The target is the phage regulatory protein Rha from Eubacteriales, possibly a single domain of it.

Target sequence: MNELTVINHNGQLLIDSREVARITDKDHSNLMRDIRGYIDILDTPDSNLKAANFFIESTYMDRQNQERRCYLLTRKGCDMVANKMTGEKGGEMI

Starting binder: NEIKISERTVRRIARRVRRRLRRAARRRGRPLSREERRAEIDRIAEEYSRRNPVWGLLAALVGLLALL

In silico complex, binder last:
Amino acid sequence: MNELTVINHNGQLLIDSREVARITDKDHSNLMRDIRGYIDILDTPDSNLKAANFFIESTYMDRQNQERRCYLLTRKGCDMVANKMTGEKGGEMI
Amino acid sequence: NEIKISERTVRRIARRVRRRLRRAARRRGRPLSREERRAEIDRIAEEYSRRNPVWGLLAALVGLLALL
């Protein structure tokens, strides 16, 4: 990892899920699945949390000009993913 | 609309976050639970965000890098 790209969207700082996958050495498809699972938890009727405060759905165009899905992660989204991944990586170092 | 952050800067913030998490565990006399760790990272990121929003995001991102 040489550089990390952060998006400034109207004063809100976001990081693209593709960047997150790159820096964590994780398949983007697997990360997308994990994030959707977190969104399901956040959108549970018993929860007072809102998934949009963590993950913002977005799209990008791939090299074949096909629209693909991704997420833009807020700071809270990064916190959530980091805490879950730390549990999964409990013996690994970067 | 894009901000480029060097690897050196990311690593510096990661070391600071790790140090703060270790201090929090010592104060409690036990390892932090998953929720306690998340809350502490949120607190650190919010604290840094008041100084520099990019630093706040980087503090949160540190856990993603598994640098801790």

All structures and binding outcomes here are computational estimates, and none has been measured.

## Design 1: positions 7 and 64

Once Glu7 to Phe and Leu64 to Gln are in the binder, predicted affinity is higher. Phe7 keeps the glutamate's backbone hydrogen bond and packing with target Asn2. Gln64 leaves the target's Thr24, Val81, Ala82 and Met85 for polar Thr86. These contacts don't readily explain the gain. This design becomes the reference, the best so far and the basis for further substitutions.

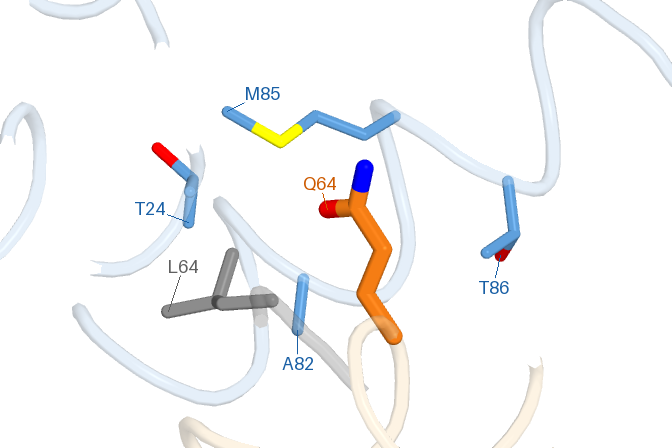
Leu64 to Gln near target Thr24, Ala82, Met85 and Thr86, with the old binder overlaid on the new pose (old side chain gray, new orange, target blue). These views use one predicted model apiece and draw its polar contacts as dashes; only those that persist from model to model count as bonds in the text.

## Design 2: positions 5 and 64

Against the reference, Ile5 to Phe with Gln64 to Leu lowers predicted affinity. Phe5, on the binder's strand, keeps its backbone bond to target Leu4 and adds packing on target Val6, while residue 64 moves from target Thr86 to Ala82. The ring may be too bulky, or glutamine may suit position 64 better. Neither substitution is kept.

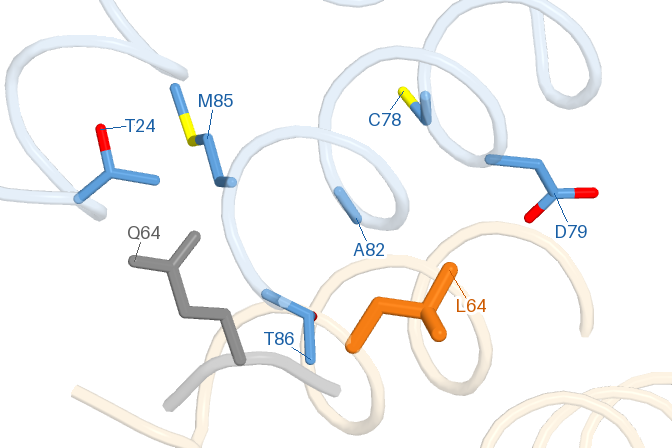
Gln64 to Leu, with target Thr24, Ala82, Met85 and Thr86.

## Design 3: positions 37 and 38

Arg37 to Gln and Arg38 to Leu, in the binder's second helix, are expected to leave affinity about the same. Residue 37 loses a faint touch on target Thr86, and residue 38 now only grazes target Asn83. Binder Arg34 gains hydrogen bonds to both, which may compensate. The reference stays.

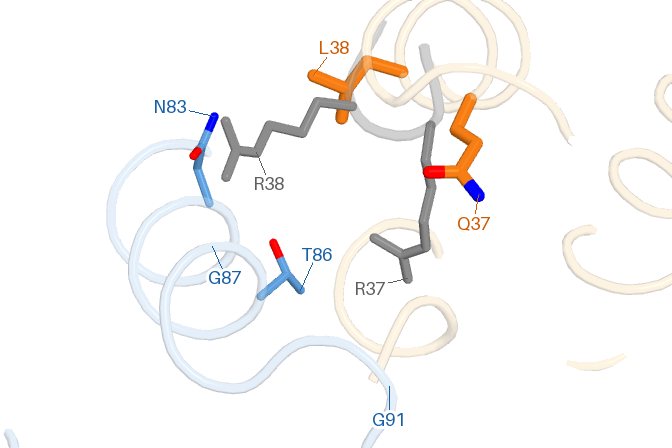
Arg37 to Gln and Arg38 to Leu, with target Asn83 and Thr86.

## Design 4: positions 3 and 57

With Ile3 to Tyr and Leu57 to Glu, the binder is predicted to bind more loosely. Tyr3 adds a hydrogen bond to target Asn8. But Leu57, in the third helix, sat against target Val6, Ile15, Arg75 and Cys78, whereas glutamate reaches only target Leu13, and the pose shifts. A charge probably fits this largely nonpolar site poorly. Both are dropped.

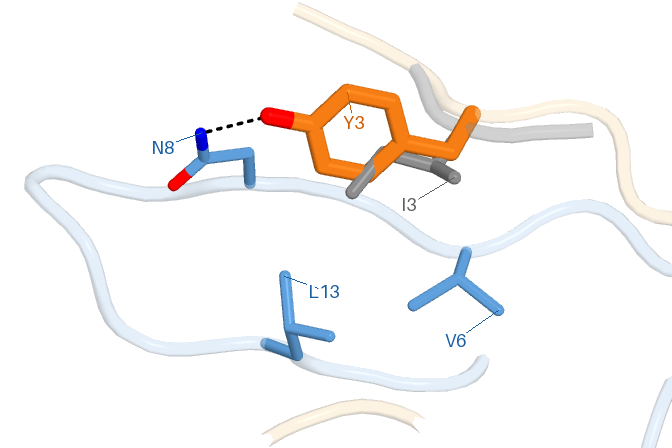
Ile3 to Tyr beside target Val6, Asn8 and Leu13.

## Design 5: positions 1 and 42

If Asn1 to Ser and Asp42 to Ala are made, binding is expected to improve. Ser1 retains the backbone bond to target Asn8. Asp42 sat close to the target's Asp79, so neutral alanine, which just brushes target Arg75, plausibly relieves repulsion. Binder Ala60 also gains packing on that aspartate. Both substitutions enter the reference, their separate effects unknown.

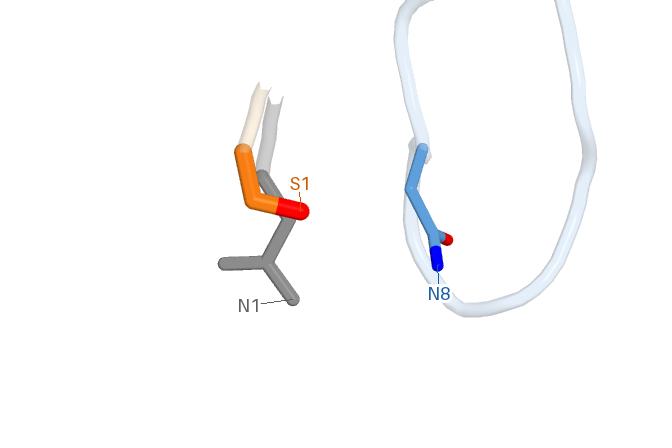
Asn1 to Ser beside target Asn8.

## Design 6: positions 5 and 68

Once Ile5 to Val and Leu68 to Asn are in place, computed affinity rises. Val5 preserves the backbone pairing with target Leu4. The terminal leucine had no stable partner, but Asn68 hydrogen-bonds to the backbone of target Arg22 and Ile23 and rests on Asp25, perhaps securing the binder's tail. Binder Ala45 and Ser49 also gain hydrogen bonds to target Arg75. This is the new reference.

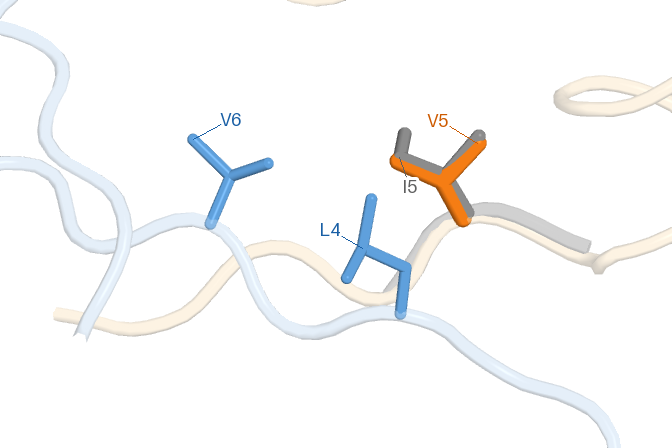
Ile5 to Val, with target Leu4 and Val6.

## Design 7: positions 45 and 65

Relative to the reference, Ala45 to Pro with Leu65 to Tyr sharply lowers predicted affinity. Proline loses the backbone bond to target Arg75 and probably strains the second helix. Tyr65, in the final loop, keeps target Met85 but trades Ala82 for Thr24, and may be too large here. Either could be responsible, and both are discarded.

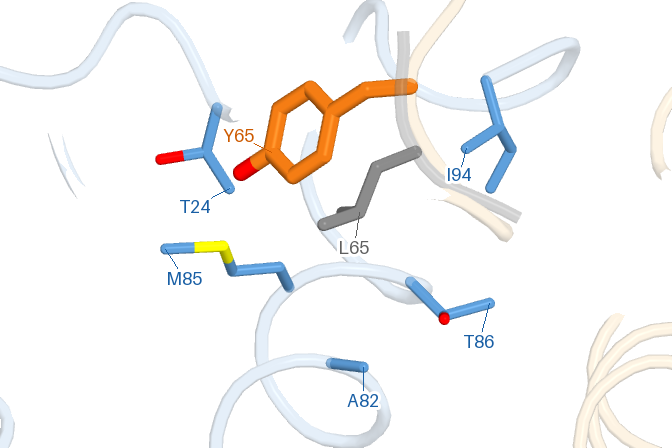
Leu65 to Tyr near target Thr24, Ala82 and Met85.

## Design 8: positions 54 and 57

Val54 to Arg and Leu57 to Pro are expected to lower affinity greatly. Arg54 loses valine's contact with target Leu13. Pro57 keeps Leu13 but gives up the target's Val6, Ile15, Arg75 and Cys78, and the binder shifts. Lost hydrophobic packing and a distorted third helix are both likely causes. The reference stands.

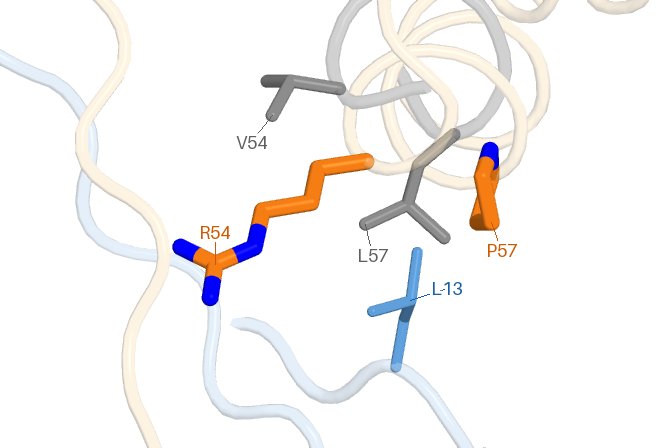
Val54 to Arg and Leu57 to Pro near target Leu13, with the old binder overlaid on the new pose.

## Design 9: positions 3 and 60

With Ile3 to Val and Ala60 to Ile, the modelled binder holds the target about as before. Residue 3 keeps its backbone bond to target Val6, and residue 60 still lies against target Arg75 and Asp79. Both positions seem to allow some variation in nonpolar size. Neither substitution is carried forward.

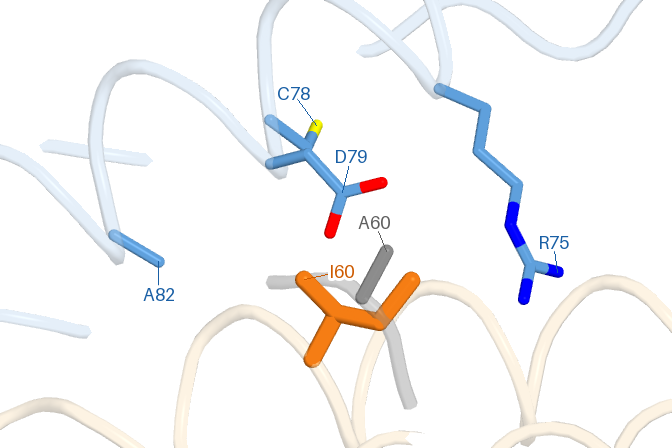
Ala60 to Ile, with target Arg75, Cys78, Asp79 and Ala82.

## Design 10: positions 6 and 35

Making Ser6 to Pro and Glu35 to Ala is predicted to improve binding. Direct contacts don't show why: residue 6 still only skims target Asn2 and Glu3, and residue 35 has no lasting contact either way. Proline may stiffen the strand's end, and alanine may favor the helix. Elsewhere, binder Phe7 gains packing on target Met1, and binder Arg38 on target Asp79. The reference takes both substitutions.

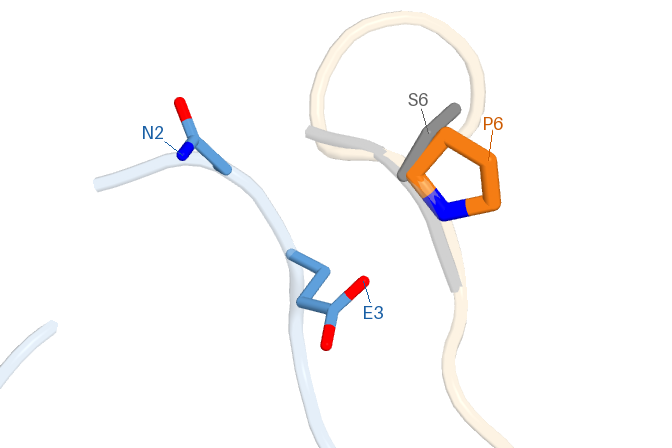
Ser6 to Pro beside target Asn2 and Glu3.

## Design 11: positions 28 and 49

Once Arg28 to Ala and Ser49 to Ala are in the sequence, predicted affinity is essentially unchanged. Residue 28 makes no firm target contact before or after. Ala49 loses serine's hydrogen bond to target Arg75, suggesting that this bond is dispensable. The reference is retained.

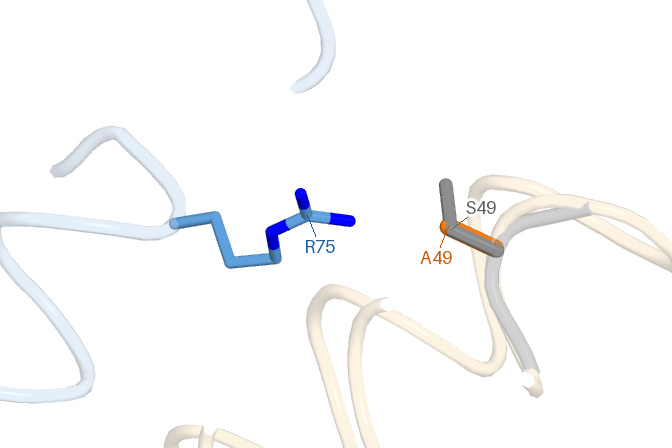
Ser49 to Ala beside target Arg75.

## Design 12: positions 57 and 67

Compared with the reference, Leu57 to Ala with Leu67 to Met cuts computed affinity steeply. Met67 adds only a glancing touch on target Thr86, while Ala57 retains just target Leu13 from leucine's broad patch. Alanine suits helices and has no charge, so the likeliest cause is the missing hydrophobic bulk. Both are set aside.

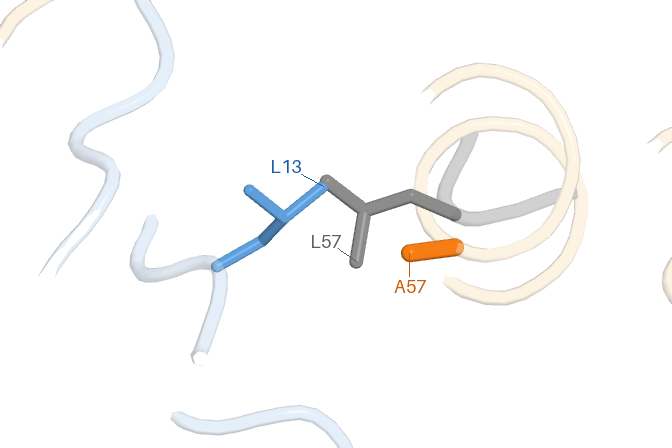
Leu57 to Ala near target Leu13, with the old binder overlaid on the new pose.

## Design 13: positions 34 and 49

Arg34 to Leu and Ser49 to Asp are expected to leave affinity roughly intact. Leu34 cannot make arginine's hydrogen bonds to target Asn83. Asp49 replaces a hydrogen bond to target Arg75 with a salt bridge, while binder Glu46 and Arg38 lose their bridges to target Arg75 and Asp79, respectively. These polar contacts appear exchangeable. The reference stays.

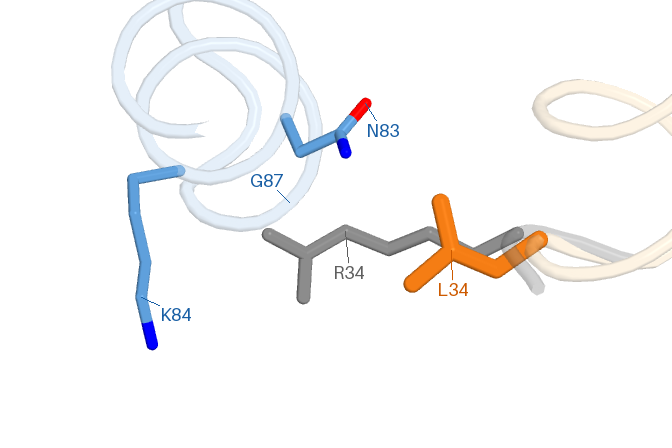
Arg34 to Leu near target Asn83, Lys84 and Gly87.

## Design 14: positions 57 and 61

With Leu57 to Val and Leu61 to Glu, the binder is predicted to bind far more loosely. Valine is nonpolar but shorter, and reaches only target Leu13. Glu61 keeps the target's Cys78, loses its Val20 and Ile23, and brings negative charge near its Asp79. Poorer packing and repulsion probably combine, and neither substitution is kept.

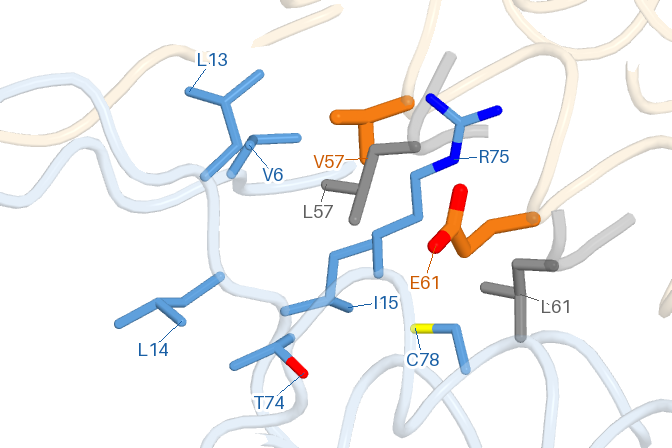
Leu57 to Val and Leu61 to Glu, with target Val6, Leu13, Ile15, Arg75 and Cys78.

## Design 15: positions 11 and 67

If Arg11 to Tyr and Leu67 to Glu are made, binding is expected to weaken. Neither original residue holds the target steadily, nor does Tyr11. Glu67 gains a salt bridge with target Lys84, but binder Lys4, Phe7 and Arg38 lose packing on target Thr5, Met1 and Asp79, respectively. Those losses may outweigh the bridge. Both are dropped.

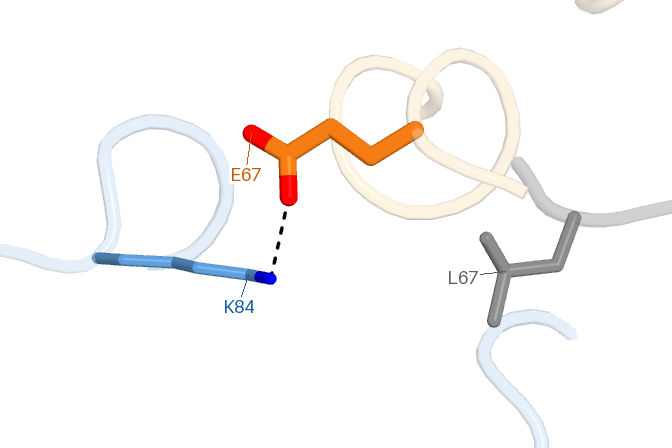
Leu67 to Glu near target Lys84, with the old binder overlaid on the new pose.

## Design 16: positions 45 and 65

Once Ala45 to Trp and Leu65 to Ser are introduced, predicted affinity is much lower. Tryptophan lies against target Arg75 and Asp79, where alanine only grazed the arginine. Small, polar Ser65 loses leucine's hold on target Ala82 and Met85. That loss is a plausible cause, though tryptophan's bulk may also hurt. The reference stands.

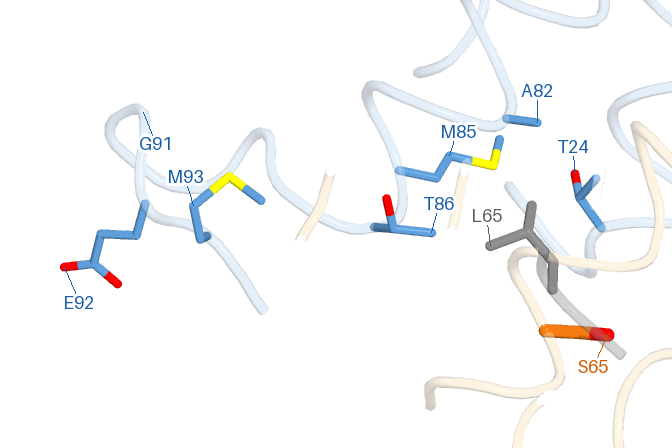
Leu65 to Ser near target Thr24, Ala82 and Met85.

## Design 17: positions 54 and 65

Against the reference, Val54 to Leu with Leu65 to Ile keeps predicted affinity near baseline. Leu54 holds target Leu13 and adds Val6, while Ile65 keeps target Ala82 and exchanges Met85 for Thr24. Similar aliphatic side chains apparently do the same job. Neither is adopted.

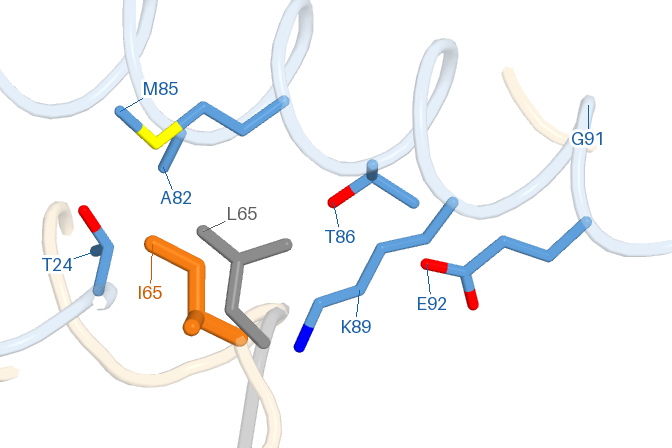
Leu65 to Ile, with target Thr24, Ala82 and Met85.

## What this target wants

The best overall is Design 10, predicted to bind far better than the start, with a confidently modelled interface. It carries Asn1 to Ser, Ile5 to Val, Ser6 to Pro, Glu7 to Phe, Glu35 to Ala, Asp42 to Ala, Leu64 to Gln and Leu68 to Asn.

Final binder: SEIKVPFRTVRRIARRVRRRLRRAARRRGRPLSRAERRAEIARIAEEYSRRNPVWGLLAALVGQLALN

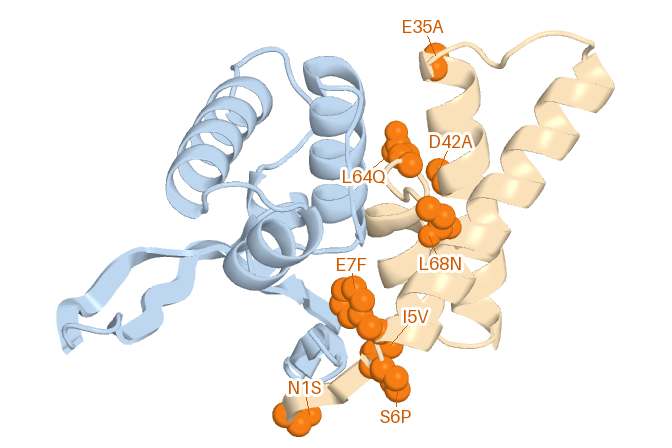
The final complex, with the target pale blue, the binder pale orange and side chains that differ from the start as orange spheres.

The predictions favor a binder that pairs with the target's first strand and the loop before it: binder residues 1, 3, 5 and 7 make backbone hydrogen bonds to target Asn8, Val6, Leu4 and Asn2. They also favor medium-sized aliphatic side chains alongside. Binder Leu57 spans target Val6, Leu13, Ile15, Arg75 and Cys78, and every design replacing it fares worse, though always with a second substitution. Binder Leu61 covers target Val20, Ile23 and Cys78, position 65 takes leucine or isoleucine against target Ala82, and position 54 takes valine or leucine against target Leu13.

The second helix's polar contacts with target Arg75, Asp79 and Asn83 look more forgiving. The predictions argue against acidic residues near target Asp79, proline within the contacting helices, and small or polar replacements for the binder's leucines at 57, 61 and 65.